Interviewer: A phenylalanine on a target loop, surrounded by binder side chains, marks this site on a bacterial peptide-methionine (R)-S-oxide reductase. The binder is a nanobody, numbered sequentially rather than by an antibody scheme.

The target sequence is: MREHILVPPTPTTTSSTASSSSMLFGSPSTTEIEWKNLLPPKTYHIMREAGTERPFSNPLNSEKRAGTYVSADCGEPLFRSEQKYHSGTGWPSFWAPINSEAVKLDEDTSIPFQPRTEVITSKCGGHLGHVFDDGPEPTGKRYCINGAALRFIPDPVASSTSSTIGL

The starting nanobody is: QVKLEESGGGLVQAGRSLRLSCAASEHTFSFYNVGWFRQAPGKERESVAVISSSGSSTSYADSVKGRFTISRDNAKKTLYLQMNSLKPEDTAVYYCAADLLGPTSEISWGQGTQVTVSS

Folding the sequences together gives this model.
Amino acid sequence: MREHILVPPTPTTTSSTASSSSMLFGSPSTTEIEWKNLLPPKTYHIMREAGTERPFSNPLNSEKRAGTYVSADCGEPLFRSEQKYHSGTGWPSFWAPINSEAVKLDEDTSIPFQPRTEVITSKCGGHLGHVFDDGPEPTGKRYCINGAALRFIPDPVASSTSSTIGL
Amino acid sequence: QVKLEESGGGLVQAGRSLRLSCAASEHTFSFYNVGWFRQAPGKERESVAVISSSGSSTSYADSVKGRFTISRDNAKKTLYLQMNSLKPEDTAVYYCAADLLGPTSEISWGQGTQVTVSS
């Protein structure tokens, strides 16, 4: 069972003072040894070793709440919930990033079938997934993203104030 | 991982035909791009033909265009290669391969089937 912990980011280079439970983020200067210690093992495998996440295995595939998907490596905003859609593939899918600078696109010619376009976090260079041309309007793009490379931050809601009003 | 099993290889005279089959084990076959690749002795593995997950798009190596036809049957989870007008240069081990079209580049390969074309 995978567990995801939402914590404030802190750059880590083997800090001896790190307290419990907090999700920590790295920085562009984080080394591979530090990434391996900082990230959950599955997230490290996916983002730093270009590993595979099985379809339908990550809870973010079915996430519906309004909010922002940030990178698991450096905590940078990548996608909005409004850009997420149901692709049927079993991986979180988006028709666009939050802005043009959130991700880097790199041609991947390692696949013998056809060149693909890899999606990488702009700040820390983590592997996120690939983008395909089989997506919906308005872009026609499908950003096919490993859920373990993402963290979800729900939008602030007025529901606590609404609950007060309803009293 | 998709498990892929090729069949239909063998020894054949130049100018004759063979039909290769590749059986896939997964219900999700229809989501994959699949293709045939080949490797002659002492040479690098090369793409022969690729067909999209829906079957709507195909691509062929120049050396086989007009002679080979790739097809798929998603209901039977089977990929085919019809090889006509075979030449000695077509002699190779032929591999079935699947591209999952997921977020990470990973290819599943079959074990291969030998095709030998005698002159």
């Amino acid at each position: 069972m995978r567990e995801h912990i939402l914590v404030p980011p802190t750059p880590t280079t083997t800090s001896s003072t790190a307290s419990s439970s907090s999700m920590l983020f790295g920085s562009p200067s984080t080394t591979e040894i530090e990434w391996k210690n900082l990230l959950p093992p599955k997230t490290y495998h996916i983002m730093r070793e270009a590993g595979t996440e099985r379809p339908f295995s990550n809870p973010l595939n079915s996430e519906k709440r309004a909010g922002t998907y940030v990178s698991a490596d450096c905590g940078e905003p990548l996608f909005r919930s409004e850009q997420k859609y149901h692709s049927g593939t079993g991986w979180p899918s988006f028709w666009a990033p939050i802005n043009s600078e959130a991700v880097k696109l790199d041609e991947d010619t390692s696949i013998p079938f056809q060149p693909r376009t890899e999606v990488i976090t702009s700040k820390c260079g983590g592997h996120l997934g690939h983008v395909f041309d089989d997506g919906p309007e308005p872009t026609g793009k499908r950003y096919c993203i490993n859920g373990a490379a993402l963290r979800f931050i729900p939008d602030p809601v007025a529901s606590s104030t609404s609950s007060t009003i309803g009293l | 991982q998709v498990k892929l099993e090729e069949s239909g290889g063998g020894l054949v005279q130049a100018g004759r035909s063979l039909r290769l089959s590749c059986a896939a084990s997964e219900h999700t076959f229809s989501f994959y791009n699949v293709g045939w690749f080949r490797q002659a002795p002492g040479k690098e593995r090369e793409s022969v033909a690729v067909i999209s997950s829906s079957g709507s798009s195909t691509s062929y190596a120049d050396s086989v265009k007009g002679r080979f036809t790739i097809s798929r049957d998603n209901a039977k989870k089977t990929l085919y290669l019809q090889m006509n007008s075979l030449k000695p240069e077509d002699t190779a081990v032929y591999y079935c391969a699947a591209d999952l079209l997921g977020p990470t580049s990973e290819i599943s390969w079959g074990q291969g089937t030998q095709v030998t074309v005698s002159s």

How do they meet?

Designer: That residue is the target's Phe113, and the nanobody's Asn33, Phe37, Val50, Ala97, Asp99 and Ile107 gather around it. The binder's CDR3 loop also reaches the target's Trp91, Arg116 and His130. All the structures and outcomes here are computed predictions, and none is a measurement. Each mutant is compared with the best design so far, the parent sequence.

Interviewer: What does T104V do in CDR3?

Designer: It is predicted to be tolerated, with no gain, so the parent sequence stays. Valine still touches the target's Thr52 but lacks threonine's hydrogen bonds to Gly51 and Asn146. Those bonds seem dispensable, or are offset by a new contact between binder Phe31 and target Gly88.

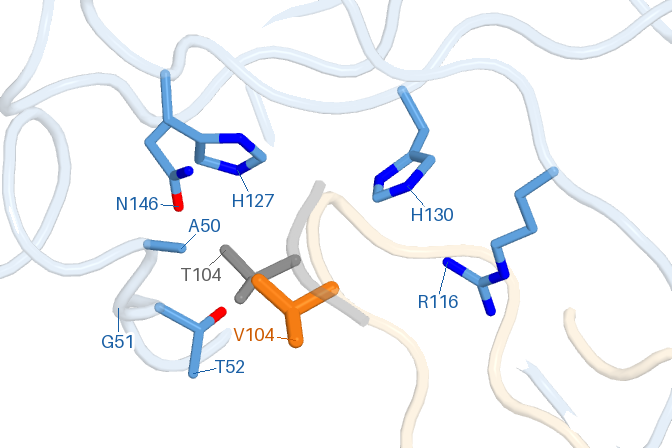
T104V is shown with the old side chain gray, the new one orange, and target residues including Gly51, Thr52 and Asn146 blue. Only one of the repeated predictions is pictured each time, with dashes for its possible hydrogen bonds; the text counts only contacts that most of the models share.

Interviewer: And T28R in CDR1 together with E106H in CDR3?

Designer: This mutant scores above the parent sequence and replaces it. Arg28 grazes the target's Gly88, where threonine had no steady contact. His106 gives up glutamate's hydrogen bond to target Thr52 and just brushes Arg116, which gains a hydrogen bond from binder Ser105. Neither change can be credited alone.

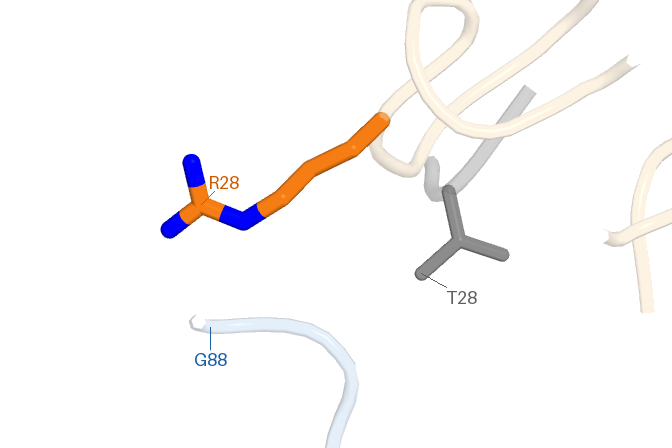
T28R is shown beside target Gly88.

Interviewer: What about T104Y?

Designer: Predicted affinity is far lower. Threonine fits against the target's Gly51 and Thr52 and now hydrogen-bonds to His127, whereas the tyrosine mutant cannot be placed reliably. The ring is probably too large for this space.

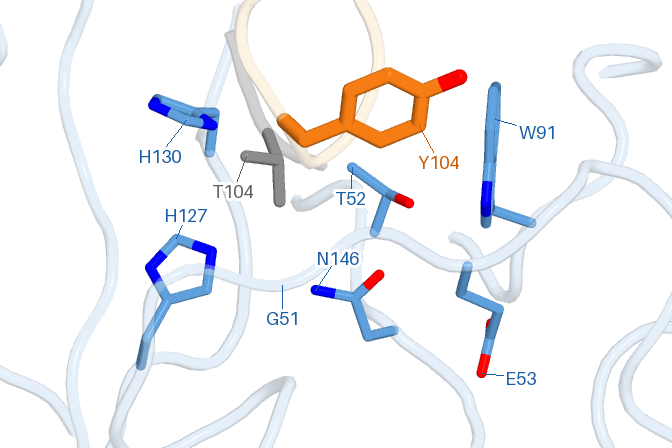
T104Y appears with target Gly51, Thr52 and His127.

Interviewer: Suppose L101V and T104S come together in CDR3?

Designer: The calculation strongly disfavors the pair. Val101 keeps leucine's contacts with the target's Phe132 and Arg142, while Ser104 loses the hydrogen bonds to Gly51 and His127 and gains a backbone bond to Arg116. Both side chains shrink and may fill the site less well, but their effects cannot be separated.

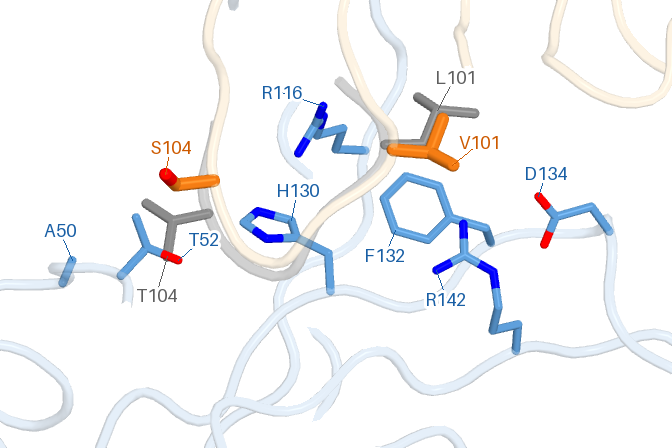
L101V and T104S are drawn with target Thr52, Arg116, Phe132 and Arg142.

Interviewer: How does P103N fare, in the middle of that loop?

Designer: It is predicted to weaken binding greatly. Proline nestles among the target's Trp91, Cys144, Ile145 and Asn146, with backbone hydrogen bonds to His127 and His130. Asparagine yields no dependable pose, suggesting that this pocket suits a compact, nonpolar ring that stiffens the loop.

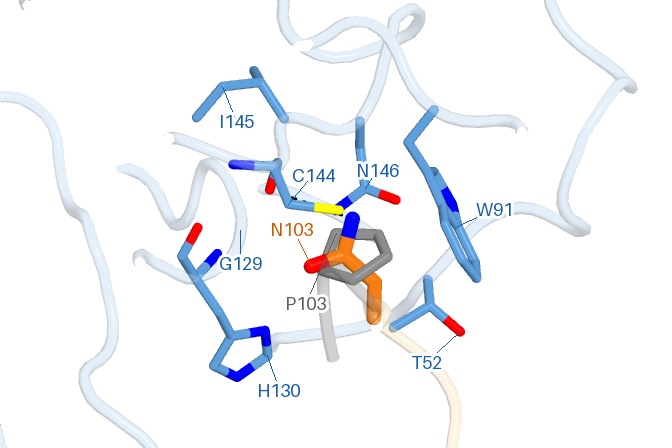
P103N is shown among target Trp91, His130, Cys144 and Asn146.

Interviewer: And F31H, in CDR1?

Designer: It scores below the parent sequence. Phenylalanine lies against the target's Gly88 and Thr89, while histidine reaches only Thr89. The smaller, more polar ring may cover this loop less well.

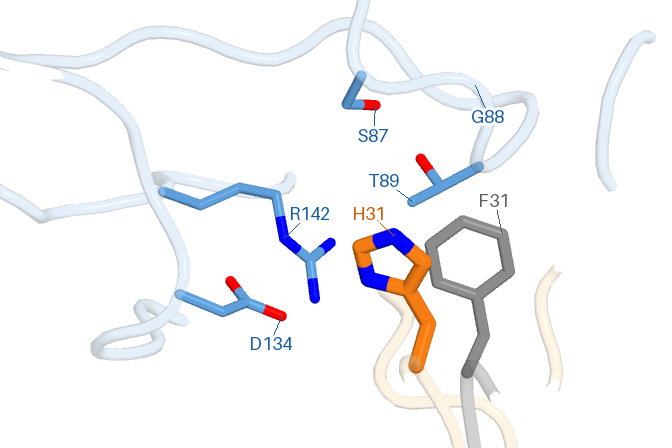
F31H appears beside target Gly88 and Thr89.

Interviewer: What happens with L101I?

Designer: Predicted affinity is lower. Isoleucine retains the contact with target Phe132 and the backbone bond to Arg142, even adding packing there. These local contacts don't explain the loss, though branching nearer the backbone might strain the loop.

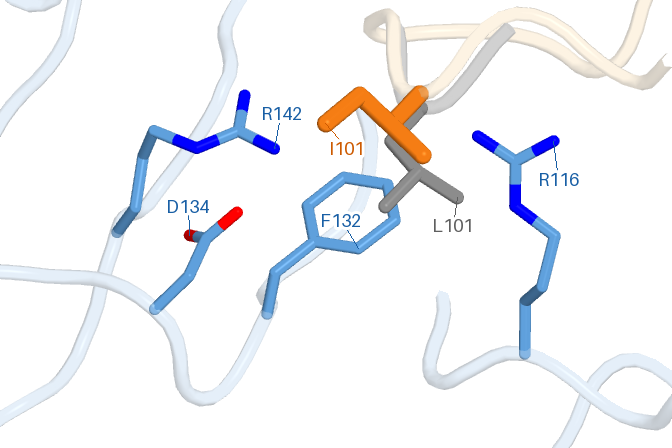
L101I is drawn with target Phe132 and Arg142.

Interviewer: And L101Y?

Designer: That change is predicted to be very damaging. No trustworthy pose emerges, so I can only infer that tyrosine overfills leucine's place beside the target's Phe132.

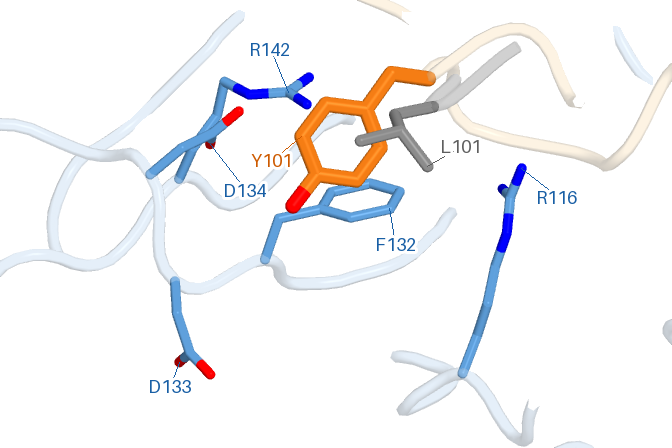
L101Y is shown near target Phe132, Asp134 and Arg142.

Interviewer: Further along CDR3, what does S105N do?

Designer: It scores about level with the parent sequence and isn't kept. Asparagine preserves serine's hydrogen bonds to the target's Asp108 and Arg116 and its contact with Ile111, and adds a bond to Ser110. That bond may only repay the cost of shedding water.

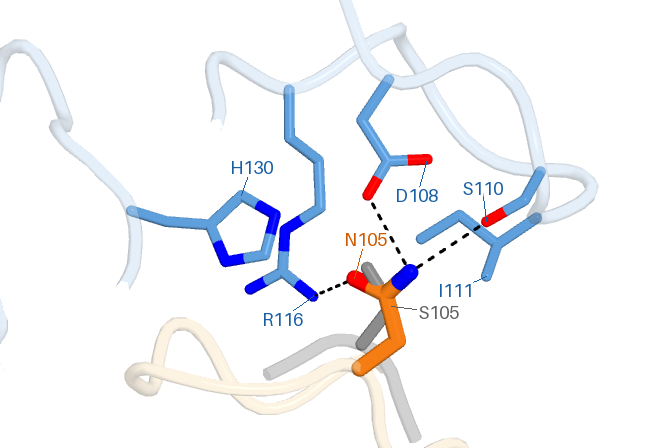
S105N appears with target Asp108, Ser110, Ile111 and Arg116.

Interviewer: What about G102A, just before the proline?

Designer: The mutant scores far below the parent sequence. Alanine touches the target's Trp91, but glycine's backbone hydrogen bond to Arg116 disappears, and binder Pro103 loses contact with target Ile145. The turn probably needs glycine's small size or backbone freedom.

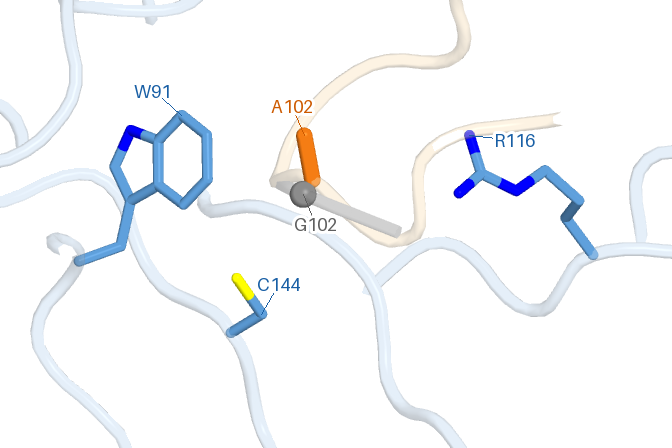
G102A is drawn with target Trp91, Arg116 and Cys144.

Interviewer: And G102D combined with T104S?

Designer: Together they are predicted to weaken binding sharply. The parent's hydrogen bonds to target Arg116, Gly51 and His127 give way to an uncertain pose. Crowding at position 102 would fit the alanine result, but serine may contribute too.

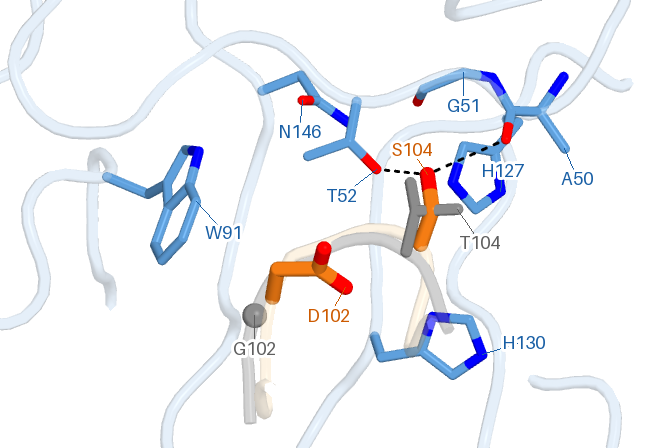
G102D and T104S are shown with target Gly51, Trp91 and His127.

Interviewer: How does S105I come out?

Designer: The calculation favors it, and it joins the parent sequence. Isoleucine drops serine's hydrogen bonds to the target's Asp108 and Arg116 and rests against Ile111 and Arg116. Binder Leu100 also gains a backbone bond to that arginine. Since the asparagine mutant gains the same bond without benefit, nonpolar packing is the likelier reason.

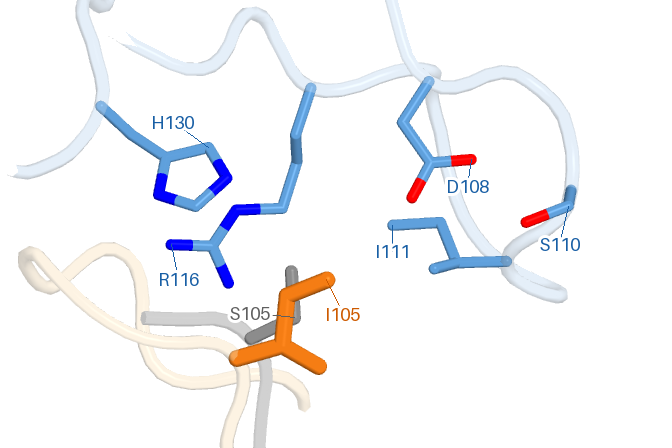
S105I appears beside target Asp108, Ile111 and Arg116.

Interviewer: What does P103Y do?

Designer: Predicted affinity is much lower. Proline's fit against the target's Trp91 and Cys144 is replaced by no reliable arrangement. As with asparagine, losing proline's shape and rigidity probably matters, and tyrosine adds bulk.

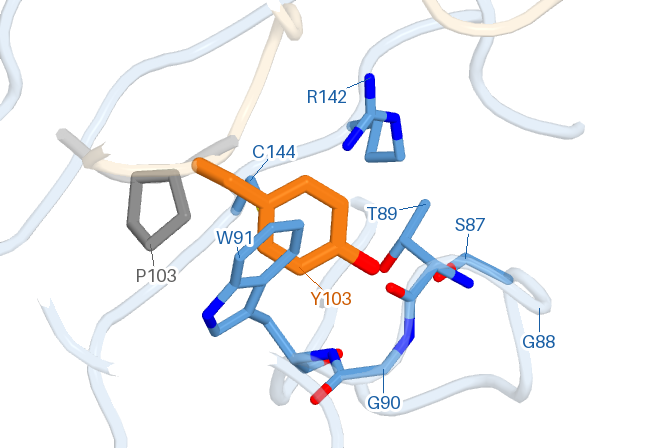
P103Y is laid onto the earlier design's pose, with target Trp91, Arg142 and Cys144.

Interviewer: And L101Y, now with Ile105 present?

Designer: Again it is strongly disfavored by the calculation. Leucine contacts the target's Phe132 and Arg142, but the tyrosine mutant has no settled placement. Ile105 apparently does nothing to accommodate the ring.

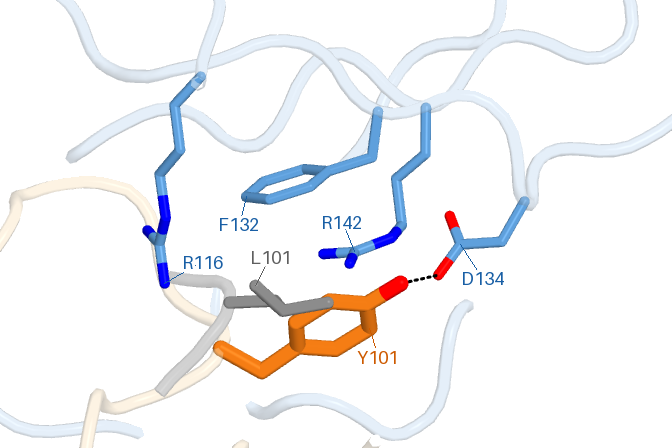
L101Y is drawn with target Arg116, Phe132 and Arg142.

Interviewer: What about I107M, toward the end of CDR3?

Designer: It is predicted to be highly damaging. Isoleucine sits against the target's Pro112 and Phe113, whereas methionine meets Ile111 instead. Binder Arg28 also loses its current contacts with target Pro55 and Thr89, and binder Leu100 its bond to Arg116. A flexible chain may support the phenylalanine's loop less well than a branched one.

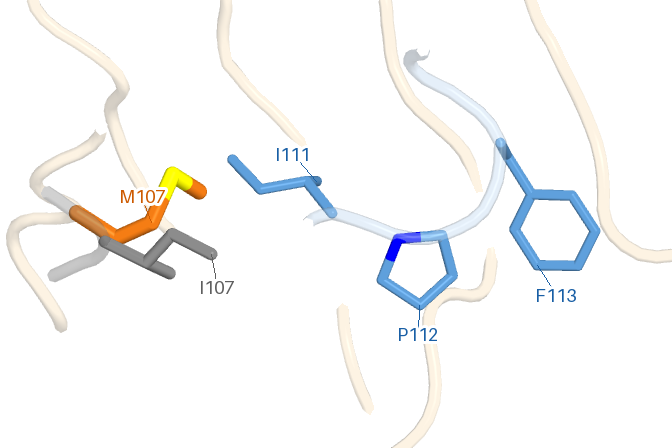
I107M is shown with target Ile111, Pro112 and Phe113.

Interviewer: And D99E, near the start of CDR3?

Designer: It scores below the parent sequence. Glutamate keeps both the contact with target Phe113 and the salt bridge to Arg116, yet those same contacts of binder Arg28 and Leu100 vanish. Its extra length may nudge the nanobody out of position.

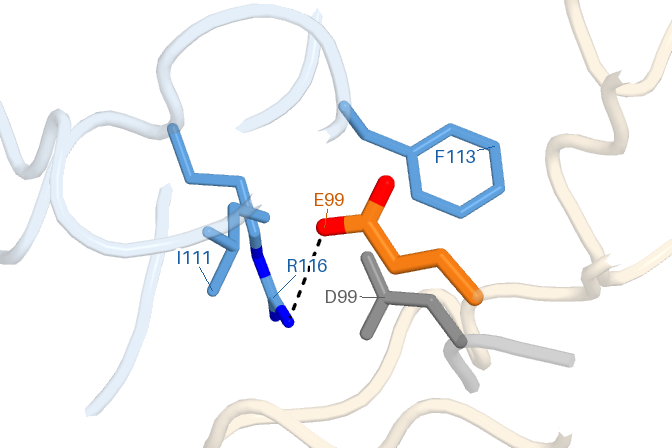
D99E appears with target Phe113 and Arg116.

Interviewer: Next door, what does L100R do?

Designer: It is predicted to weaken binding. Arginine still lies against the target's Trp91 but loses leucine's backbone bond to Arg116, and binder Arg28 leaves target Pro55 and Thr89. A long, charged side chain may sit less comfortably here.

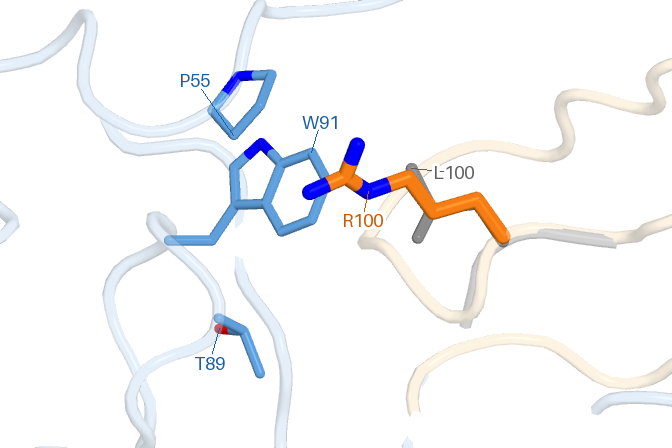
L100R is drawn with target Pro55, Thr89 and Trp91.

Interviewer: And T104N?

Designer: Predicted affinity is higher, and the change is kept. Asparagine retains the hydrogen bond to the target's Gly51 backbone and adds bonds to His127 and Asn146, plus a backbone bond to Arg116, although binder Ile107 loses touch with target Pro112. Valine's tolerance suggests that modest size suffices here, while an amide reaching several partners may add something more.

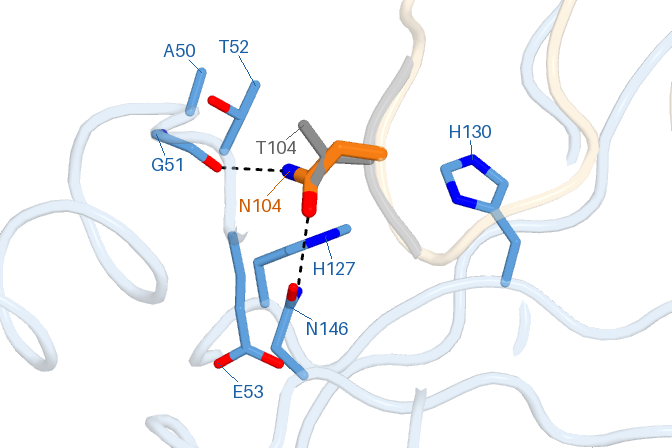
T104N is shown among target Gly51, His127 and Asn146.

Interviewer: Which design is best overall?

Designer: The one carrying T28R, T104N, S105I and E106H. It scores far above the start, and its interface is predicted with confidence.

Its sequence is: QVKLEESGGGLVQAGRSLRLSCAASEHRFSFYNVGWFRQAPGKERESVAVISSSGSSTSYADSVKGRFTISRDNAKKTLYLQMNSLKPEDTAVYYCAADLLGPNIHISWGQGTQVTVSS

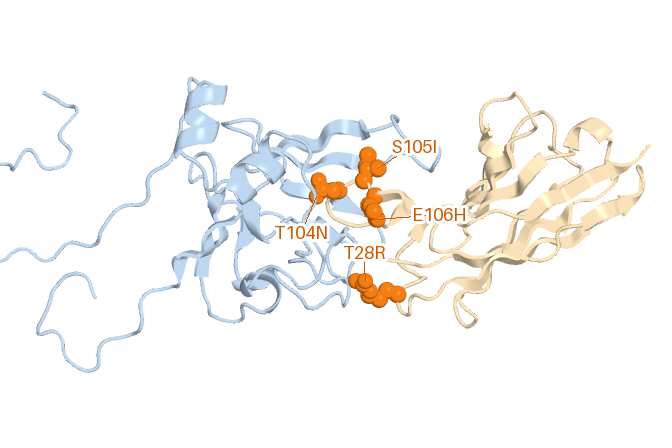
The whole final complex shows the target in pale blue and the binder in pale orange, with side chains that differ from the start as orange spheres.

Interviewer: So what does this target want from a binder?

Designer: The predictions favor a closely fitted CDR3. The binder's Leu101, Gly102 and Pro103 form its core: leucine against the target's Phe132, glycine bonding to Arg116, and proline in the pocket by Trp91 and Cys144. Around the target's Phe113, they favor the binder's branched Ile107 and short, acidic Asp99, which also pairs with target Arg116. Binder Asn33, Phe37 and Val50 complete that enclosure, though no mutant probes them.

Elsewhere on the binder, they favor a small amide at 104, nonpolar side chains at 100 and 105, and phenylalanine at 31. Arg28 and His106 are supported only as a pair. They argue against tyrosine at 101 or 104, against replacing the glycine or proline, and against even conservative swaps at 99, 101 and 107, where shape appears to count as much as chemical class.